Interviewer: The target is the RNA-binding protein Hfq: MNKSPLNLQDMFLNQVRKENIGVTIYLIGGVQLRGHVRGFDAFTILLESVGKPTQLVYKHAVTSIVPARPVPNFYSEVHRELSGEKLEREQQPASTTTSQS

The starting minibinder is: SEEEVIYMLAQRVEKLISKIKDDDDVLKKKIEFYRKNSDTFTDEEYFFFLVWLVDYLEEYLANQ

Predicted complex (target, then binder):
């Protein structure tokens, strides 16, 4: 469950859920759904839309999800995740700094 | 920068796509959508498309 160091989908979903930012979900085949993310797990997203029954959306069927408003600091959060993963890998022993000096 | 993050994601996506041995209809449609619509997306739309695609591809390859 806590194996993947990078999970941008869940990071996005959690932020739009917590901040109640509306989204457009693009599905394979061209269908678009609009609403608010109320929950999600490893396989599914719970989408609530005004005037419609709440829908269960399978992540497998999603091509993209785009927020209706800018998500504060999300680019920075992604950059930190990518750089943090990179930083952890680059903290290997300094065998390449054998320049002797 | 936003352009640097998008570039990093796009590079990872292309690398992951090159590793696919056996794809299914769903994956084919996602990749086809990515390649056919990249010129029509705004940068923000493209960014979120890459976010969703990179995680999907990594999980797909891990389970292949």
């Amino acid at each position: 469950m806590n194996k993947s160091p990078l999970n941008l989908q869940d990071m996005f979903l959690n932020q739009v859920r917590k901040e109640n930012i509306g989204v457009t979900i693009y599905l394979i085949g061209g269908v678009q759904l609009r609403g608010h993310v109320r929950g999600f797990d490893a396989f599914t997203i719970l989408l609530e839309s005004v005037g419609k029954p709440t829908q269960l959306v399978y992540k497998h069927a999603v091509t993209s999800i785009v927020p209706a408003r800018p998500v504060p600091n999300f680019y920075s959060e992604v950059h930190r995740e990518l750089s943090g993963e990179k930083l952890e890998r680059e903290q290997q022993p300094a065998s390449t700094t054998t320049s002797q000096s | 920068s936003e352009e640097e993050v998008i570039y990093m994601l796009a590079q990872r996506v292309e690398k992951l796509i090159s590793k696919i041995k056996d794809d299914d209809d769903v994956l084919k449609k996602k990749i086809e959508f990515y390649r056919k619509n990249s010129d029509t997306f705004t940068d923000e739309e493209y960014f979120f498309f890459l976010v969703w695609l990179v995680d999907y591809l990594e999980e797909y390859l891990a389970n292949q």

Designer: All structures and binding changes here are computed predictions, not measurements.

Interviewer: The first trial gives the binder V26→Y/F48→L/F49→L/W52→D. True or false: it binds about as well as the start?

Designer: False; predicted binding is far worse. Originally, binder W52 lies against target Q9, L13, I45, V62, S64 and I65, and binder F48 against target F12, P67 and F74. Putting a small, charged aspartate in place of that tryptophan is plausibly costly, but the variant has no reliable placement, and four mutations share the blame.

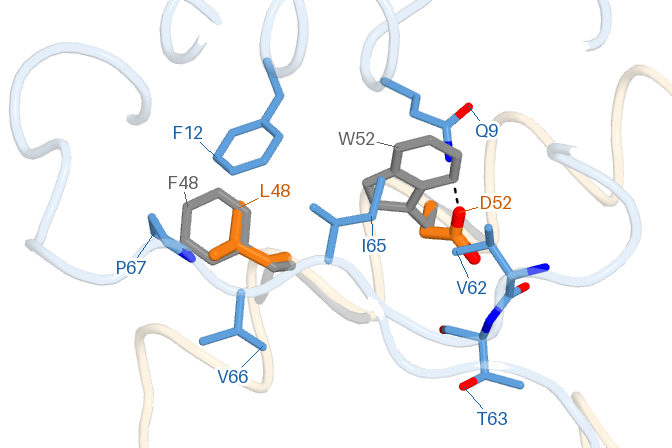
W52→D and F48→L near target Q9, F12 and I65, with old side chains gray, new ones orange and target residues blue. Here and below, any dashes link polar atoms that lie close in one sampled model; some don't hold up in repeat predictions, and the text doesn't count them.

Interviewer: Does V26→H/E44→I/F48→Q/V51→L retain, exceed or fall short of the binding of the incumbent, our best design so far?

Designer: It falls far short in the prediction, with no dependable bound structure. Polar glutamine probably suits the hydrophobic patch around target F12 poorly. Binder V51, which rests on target L8, also grows bulkier.

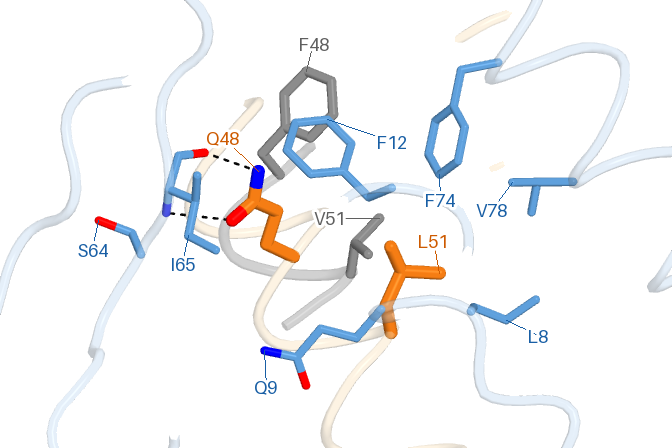
F48→Q and V51→L beside target L8, F12 and F74.

Interviewer: How would K30→E/F33→H/E44→S/F48→M change engagement with the target?

Designer: Modelled engagement weakens sharply. Binder K30, on the second helix, hydrogen-bonds to the backbone of target H60 and V62. Glutamate cannot donate such bonds, which may matter, though the variant's own contacts are uncertain.

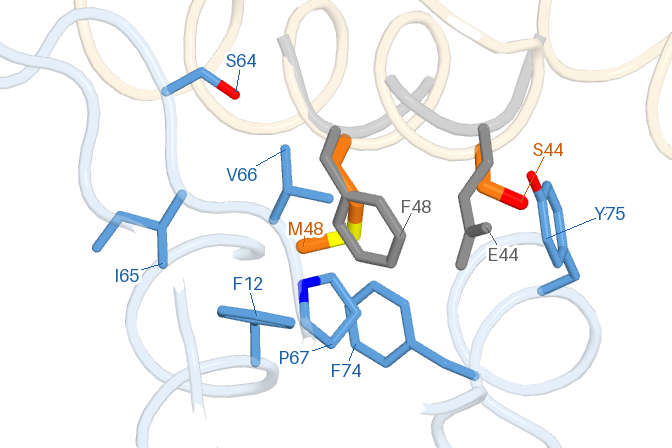
F48→M and E44→S overlaid on the incumbent's pose, near target F12, P67 and Y75.

Interviewer: K30→D/F48→L/D55→N and the incumbent bind about equally. True or false?

Designer: False; the variant is predicted to bind much worse and cannot be placed reliably. Binder D55 hydrogen-bonds to the backbone of target L8 and Q9, at the start of a helix, where negative charge is generally welcome. Neutral asparagine may serve less well, but two other contact residues change with it.

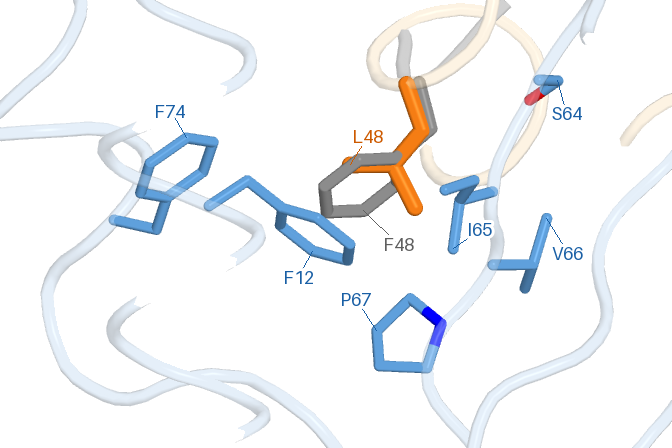
F48→L among target F12, P67 and F74.

Interviewer: Does K30→A/V54→E/Y56→F match, beat or trail the incumbent?

Designer: It trails badly in predicted binding. Alanine removes the amine that binder K30 offers the target backbone, glutamate puts charge near target L8, and binder Y56 loses its hydroxyl beside target H60. Without a trustworthy structure, each remains a suspect.

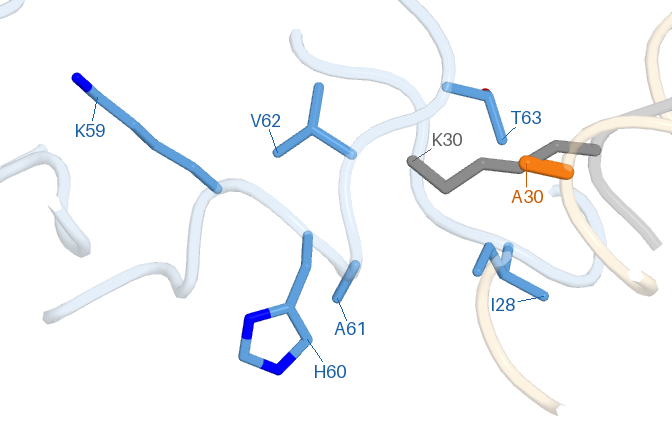
K30→A near target H60 and V62.

Interviewer: What does E2→Y/V26→T/K30→D/F49→V do to engagement?

Designer: It greatly weakens computed engagement, leaving the bound arrangement unclear. The binder again gives up K30, while F49, which lies against target T63 and S64, shrinks. I suspect a looser hold along that stretch, though nothing isolates either mutation.

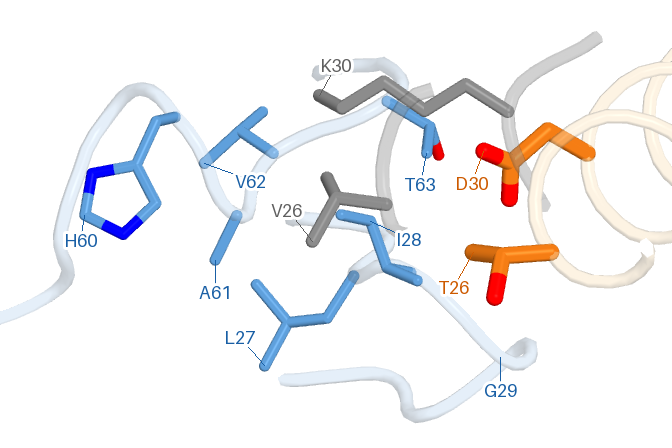
K30→D and V26→T beside target I28, H60 and V62.

Interviewer: Suppose I claim V26→Y/V51→M/D55→S binds about as well as the incumbent.

Designer: The prediction says false; it binds worse. Binder Y26 adds contact with target I28 and a hydrogen bond to the target's H60 backbone, and binder M51 reaches beyond target L8 to F12 and F74. However, binder S55 loses aspartate's bonds to the backbone of target L8 and Q9, and binder W52 loses its backbone bond to target Q9. Extra packing apparently cannot make up for that network.

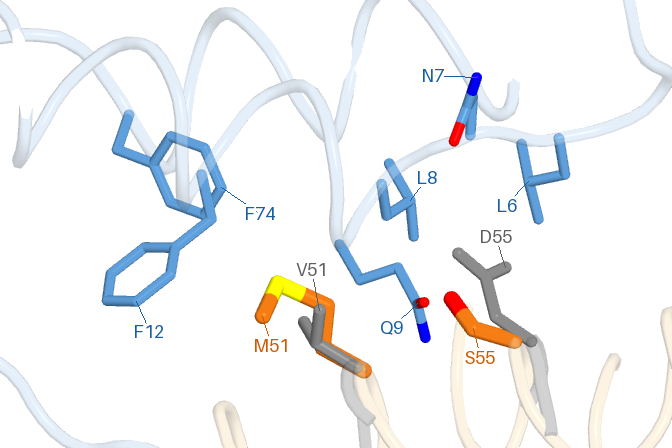
D55→S and V51→M near target L8, Q9 and F12.

Interviewer: With E4→I/V26→I/Y56→L, is binding retained, improved or reduced?

Designer: Greatly reduced, according to the prediction. In the incumbent, binder V26 and Y56 both touch target H60, while binder E4 only grazes target H79. The variant has no credible placement, and those modest contacts don't explain the drop.

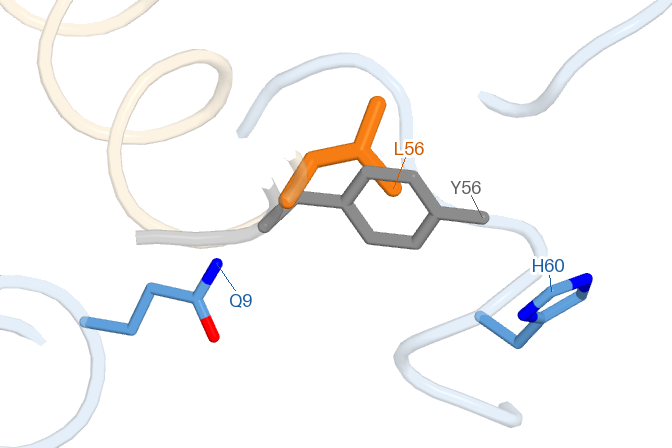
Y56→L overlaid on the incumbent's pose, beside target Q9 and H60.

Interviewer: How would E4→Q/F47→E/V51→T affect engagement?

Designer: It is expected to weaken severely. Binder F47 nestles against target F74, Y75 and V78, and binder V51 against target L8. The new contacts are unresolved, but a charge and a hydroxyl would probably be expensive to bury against these nonpolar surfaces.

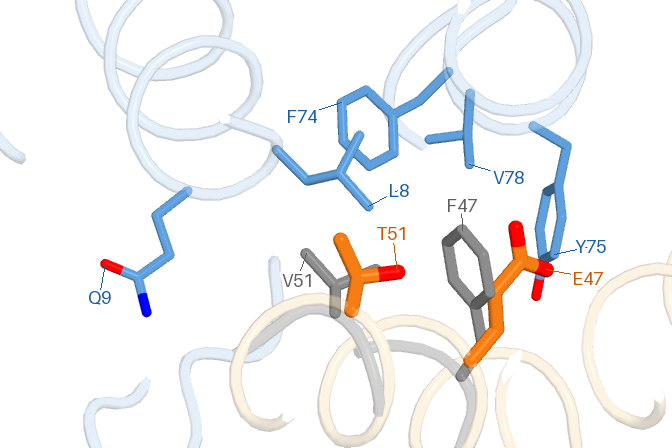
F47→E and V51→T superimposed on the incumbent's pose, near target L8, F74, Y75 and V78.

Interviewer: True or false: V26→I/K28→R/F48→Y and the incumbent bind about equally?

Designer: True, as modelled. Binder I26 keeps valine's contact with target H60, and binder Y48 keeps phenylalanine's with target F12, P67 and F74, suggesting room for a hydroxyl. Binder position 28 makes no lasting contact either way, while binder V54 picks up target L6. The starting design remains the incumbent.

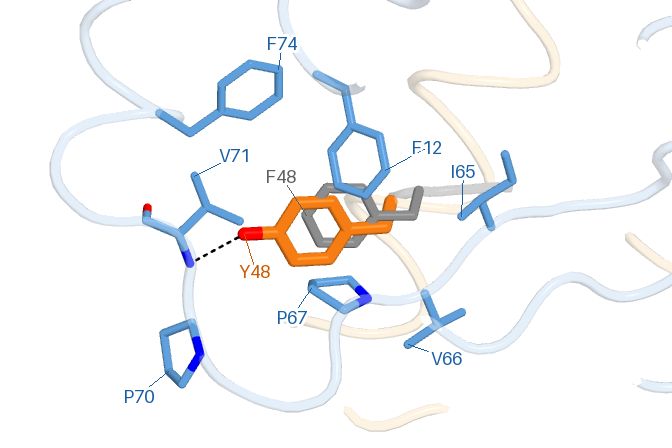
F48→Y among target F12, P67 and F74.

Interviewer: Does E2→R/V26→S/F49→L/E58→S retain, exceed or fall short of the incumbent's binding?

Designer: It roughly retains predicted binding and isn't carried forward. Binder R2 still touches target Y75 despite the charge reversal, and binder S26 hydrogen-bonds to target H60. Binder L49 keeps the backbone bond to target S64 but loses target T63, which binder W52 now touches. A ring at binder position 49 thus seems dispensable.

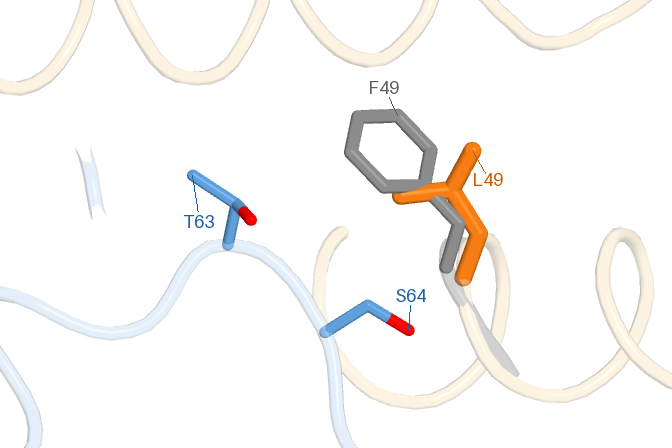
F49→L beside target T63 and S64.

Interviewer: How would V26→I/F33→K/Y56→D change engagement?

Designer: It strengthens predicted engagement greatly, and all three mutations enter the new incumbent. Binder D56 trades tyrosine's packing against target H60 for a hydrogen bond to target Q9. Binder I26 still meets target H60, and binder K33 only brushes target T63, which gains contact with binder W52. Since I26 appeared earlier without a gain, the new bond is an attractive explanation, but no variant isolates it.

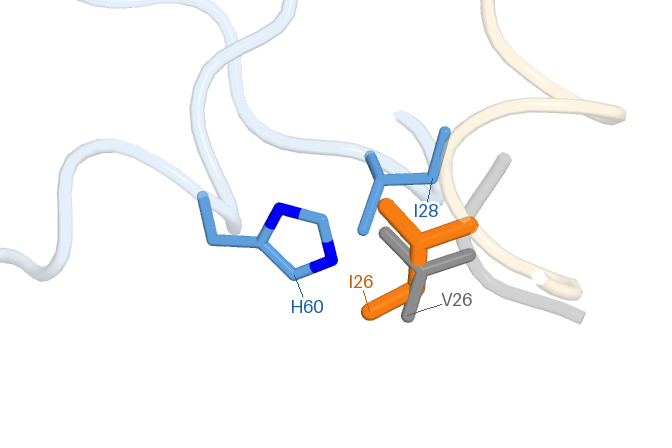
V26→I beside target I28 and H60.

Interviewer: Adding E2→K/E4→I/F48→Y/F49→L leaves binding about equal to this incumbent's. True or false?

Designer: False; it is predicted to bind better and becomes the incumbent. Binder Y48 adds target V66 to the ring's contacts, while binder L49 keeps target S64 and releases T63. Binder K2 stays on target Y75, and binder I4 makes no stable contact. Elsewhere, binder I6 meets target Y75, binder K30 meets target I28, and binder K33 hydrogen-bonds to target T63. The gain may be spread across these adjustments.

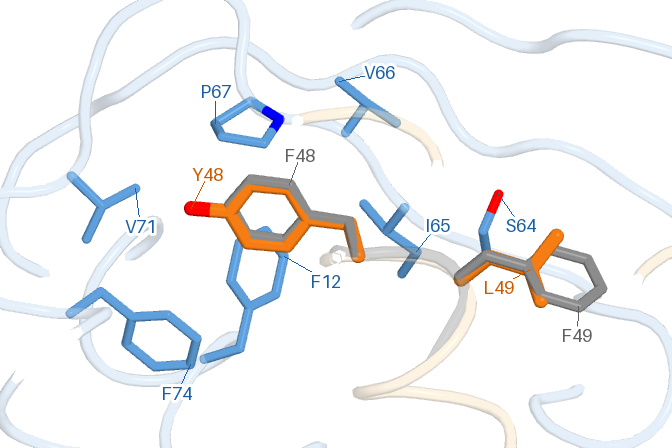
F48→Y and F49→L near target F12, S64 and V66.

Interviewer: Does K2→H/D43→E/D56→E match, beat or trail that design?

Designer: It trails far behind in computed binding, with no convincing placement. Glutamate keeps the charge of binder D56 but adds a carbon, possibly spoiling the bond to target Q9. The other two mutations, both near target Y75, could also contribute.

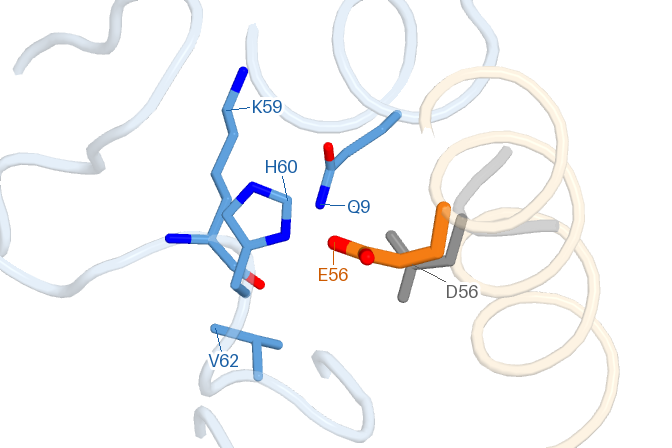
D56→E near target Q9, K59 and H60.

Interviewer: What happens to engagement with I26→M/K30→R/F47→Y/Y48→N?

Designer: It drops steeply in the prediction. Asparagine is probably too small and polar to cover target F12, V66, P67 and F74 as binder Y48 does. Arginine keeps the charge of binder K30 but changes its shape. The resulting contacts are too uncertain to separate these effects.

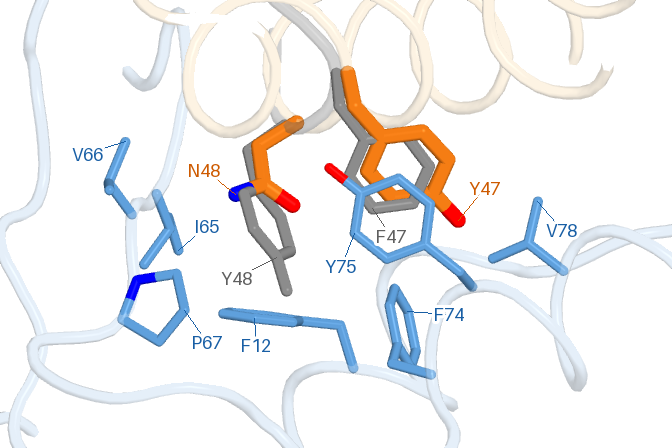
Y48→N and F47→Y overlaid on the incumbent's pose, near target F12, F74 and Y75.

Interviewer: Is it true that K29→Q/Y48→E/D56→G binds about as well as the incumbent?

Designer: No, modelled binding is far worse, with no settled arrangement. Glutamate brings charge to the nonpolar patch that binder Y48 covers. Glycine removes the side chain bonded to target Q9 and may loosen the binder's third helix.

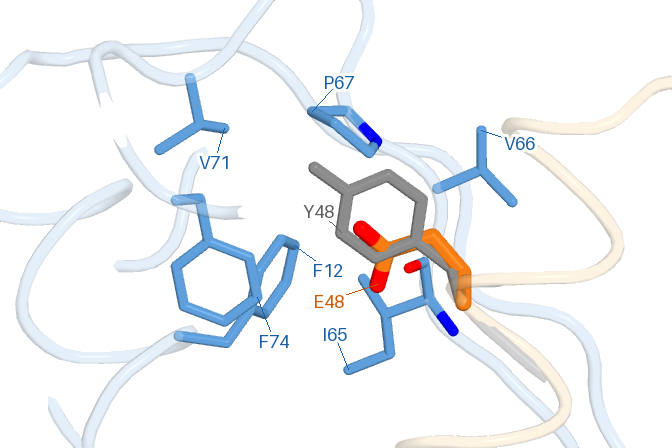
Y48→E superimposed on the incumbent's pose, among target F12, P67 and F74.

Interviewer: Does E44→M/E45→V/W52→Y/D55→Y preserve, raise or lower binding?

Designer: It lowers predicted binding drastically. Binder W52 spans a surface from target L13 and I45 to I65 and hydrogen-bonds to the target's V62 backbone. Tyrosine probably cannot reproduce that fit, nor the grip of binder D55 on the target backbone, though no reliable structure confirms this.

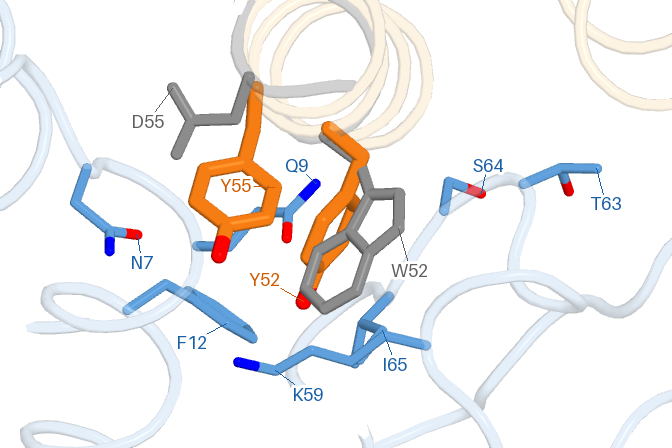
W52→Y and D55→Y overlaid on the incumbent's pose, near target N7, Q9 and I65.

Interviewer: How would I26→T/F47→Y/D55→N/D56→S alter engagement?

Designer: Expected engagement is much weaker. Both binder aspartates that bond to target Q9 become neutral. Asparagine and serine can still hydrogen-bond, so charge or geometry may matter here, but the placement is doubtful and two packing residues change too.

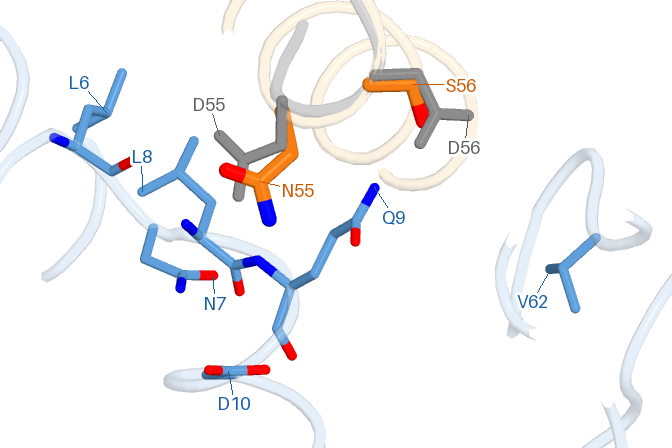
D55→N and D56→S laid onto the incumbent's pose, beside target N7, L8 and Q9.

Interviewer: True or false: I26→V/F47→W/Y48→F/D56→R and the incumbent bind about equally?

Designer: False; predicted binding is far worse, and the new contacts are unclear. Binder V26 and F48 restore starting residues, so suspicion falls more on the others. Tryptophan may crowd target F74, Y75 and V78, while long, positive arginine replaces the short acid bonded to target Q9.

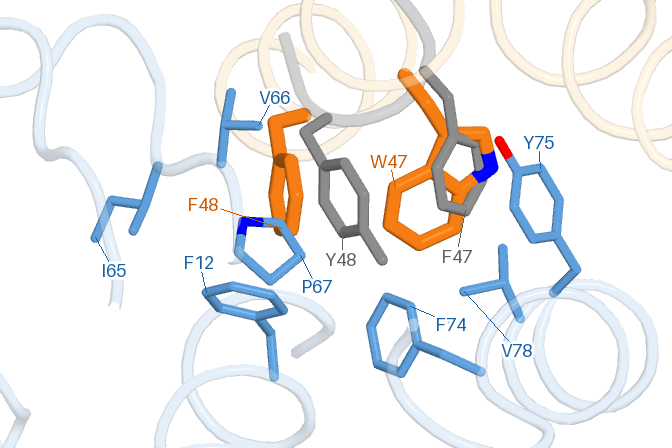
Y48→F and F47→W overlaid on the incumbent's pose, near target F12, F74 and V78.

Interviewer: Which design is best overall?

Designer: The one carrying E2→K/E4→I/V26→I/F33→K/F48→Y/F49→L/Y56→D. It is predicted to bind far better than the start, with a confidently modelled interface: SKEIVIYMLAQRVEKLISKIKDDDDILKKKIEKYRKNSDTFTDEEYFYLLVWLVDDLEEYLANQ

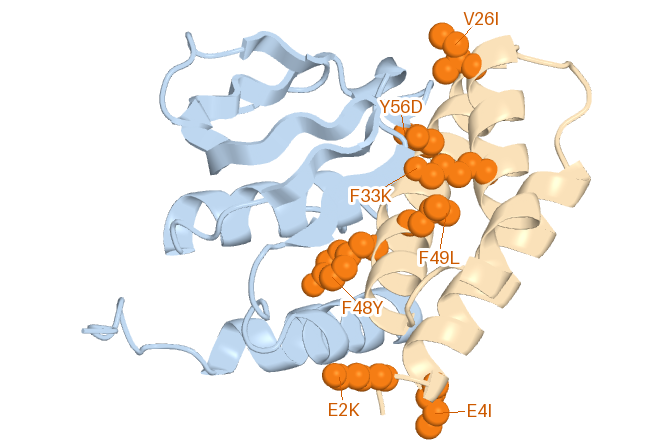
The final complex, with the target pale blue, the binder pale orange and side chains that differ from the start as orange spheres.

Interviewer: What does this target want from a binder?

Designer: The predictions favor a hydrophobic face on the binder's third helix: tryptophan at 52 against target L13, I45 and I65, tyrosine or phenylalanine at 48 against target F12 and P67, phenylalanine at 47 against target F74, Y75 and V78, and valine at 51 against target L8.

Around that face, they favor well-placed polar groups: binder D55 for the backbone of target L8 and Q9, binder D56 for target Q9, and binder K30 for the backbone of target H60 and V62. Binder positions 2, 26 and 49 allow some variety.

They disfavor designs that lose the aromatic rings at binder 47, 48 or 52, put charge on that face, or trade backbone hydrogen bonds for bulk. Because the mutations come in groups, each single-position preference remains an inference.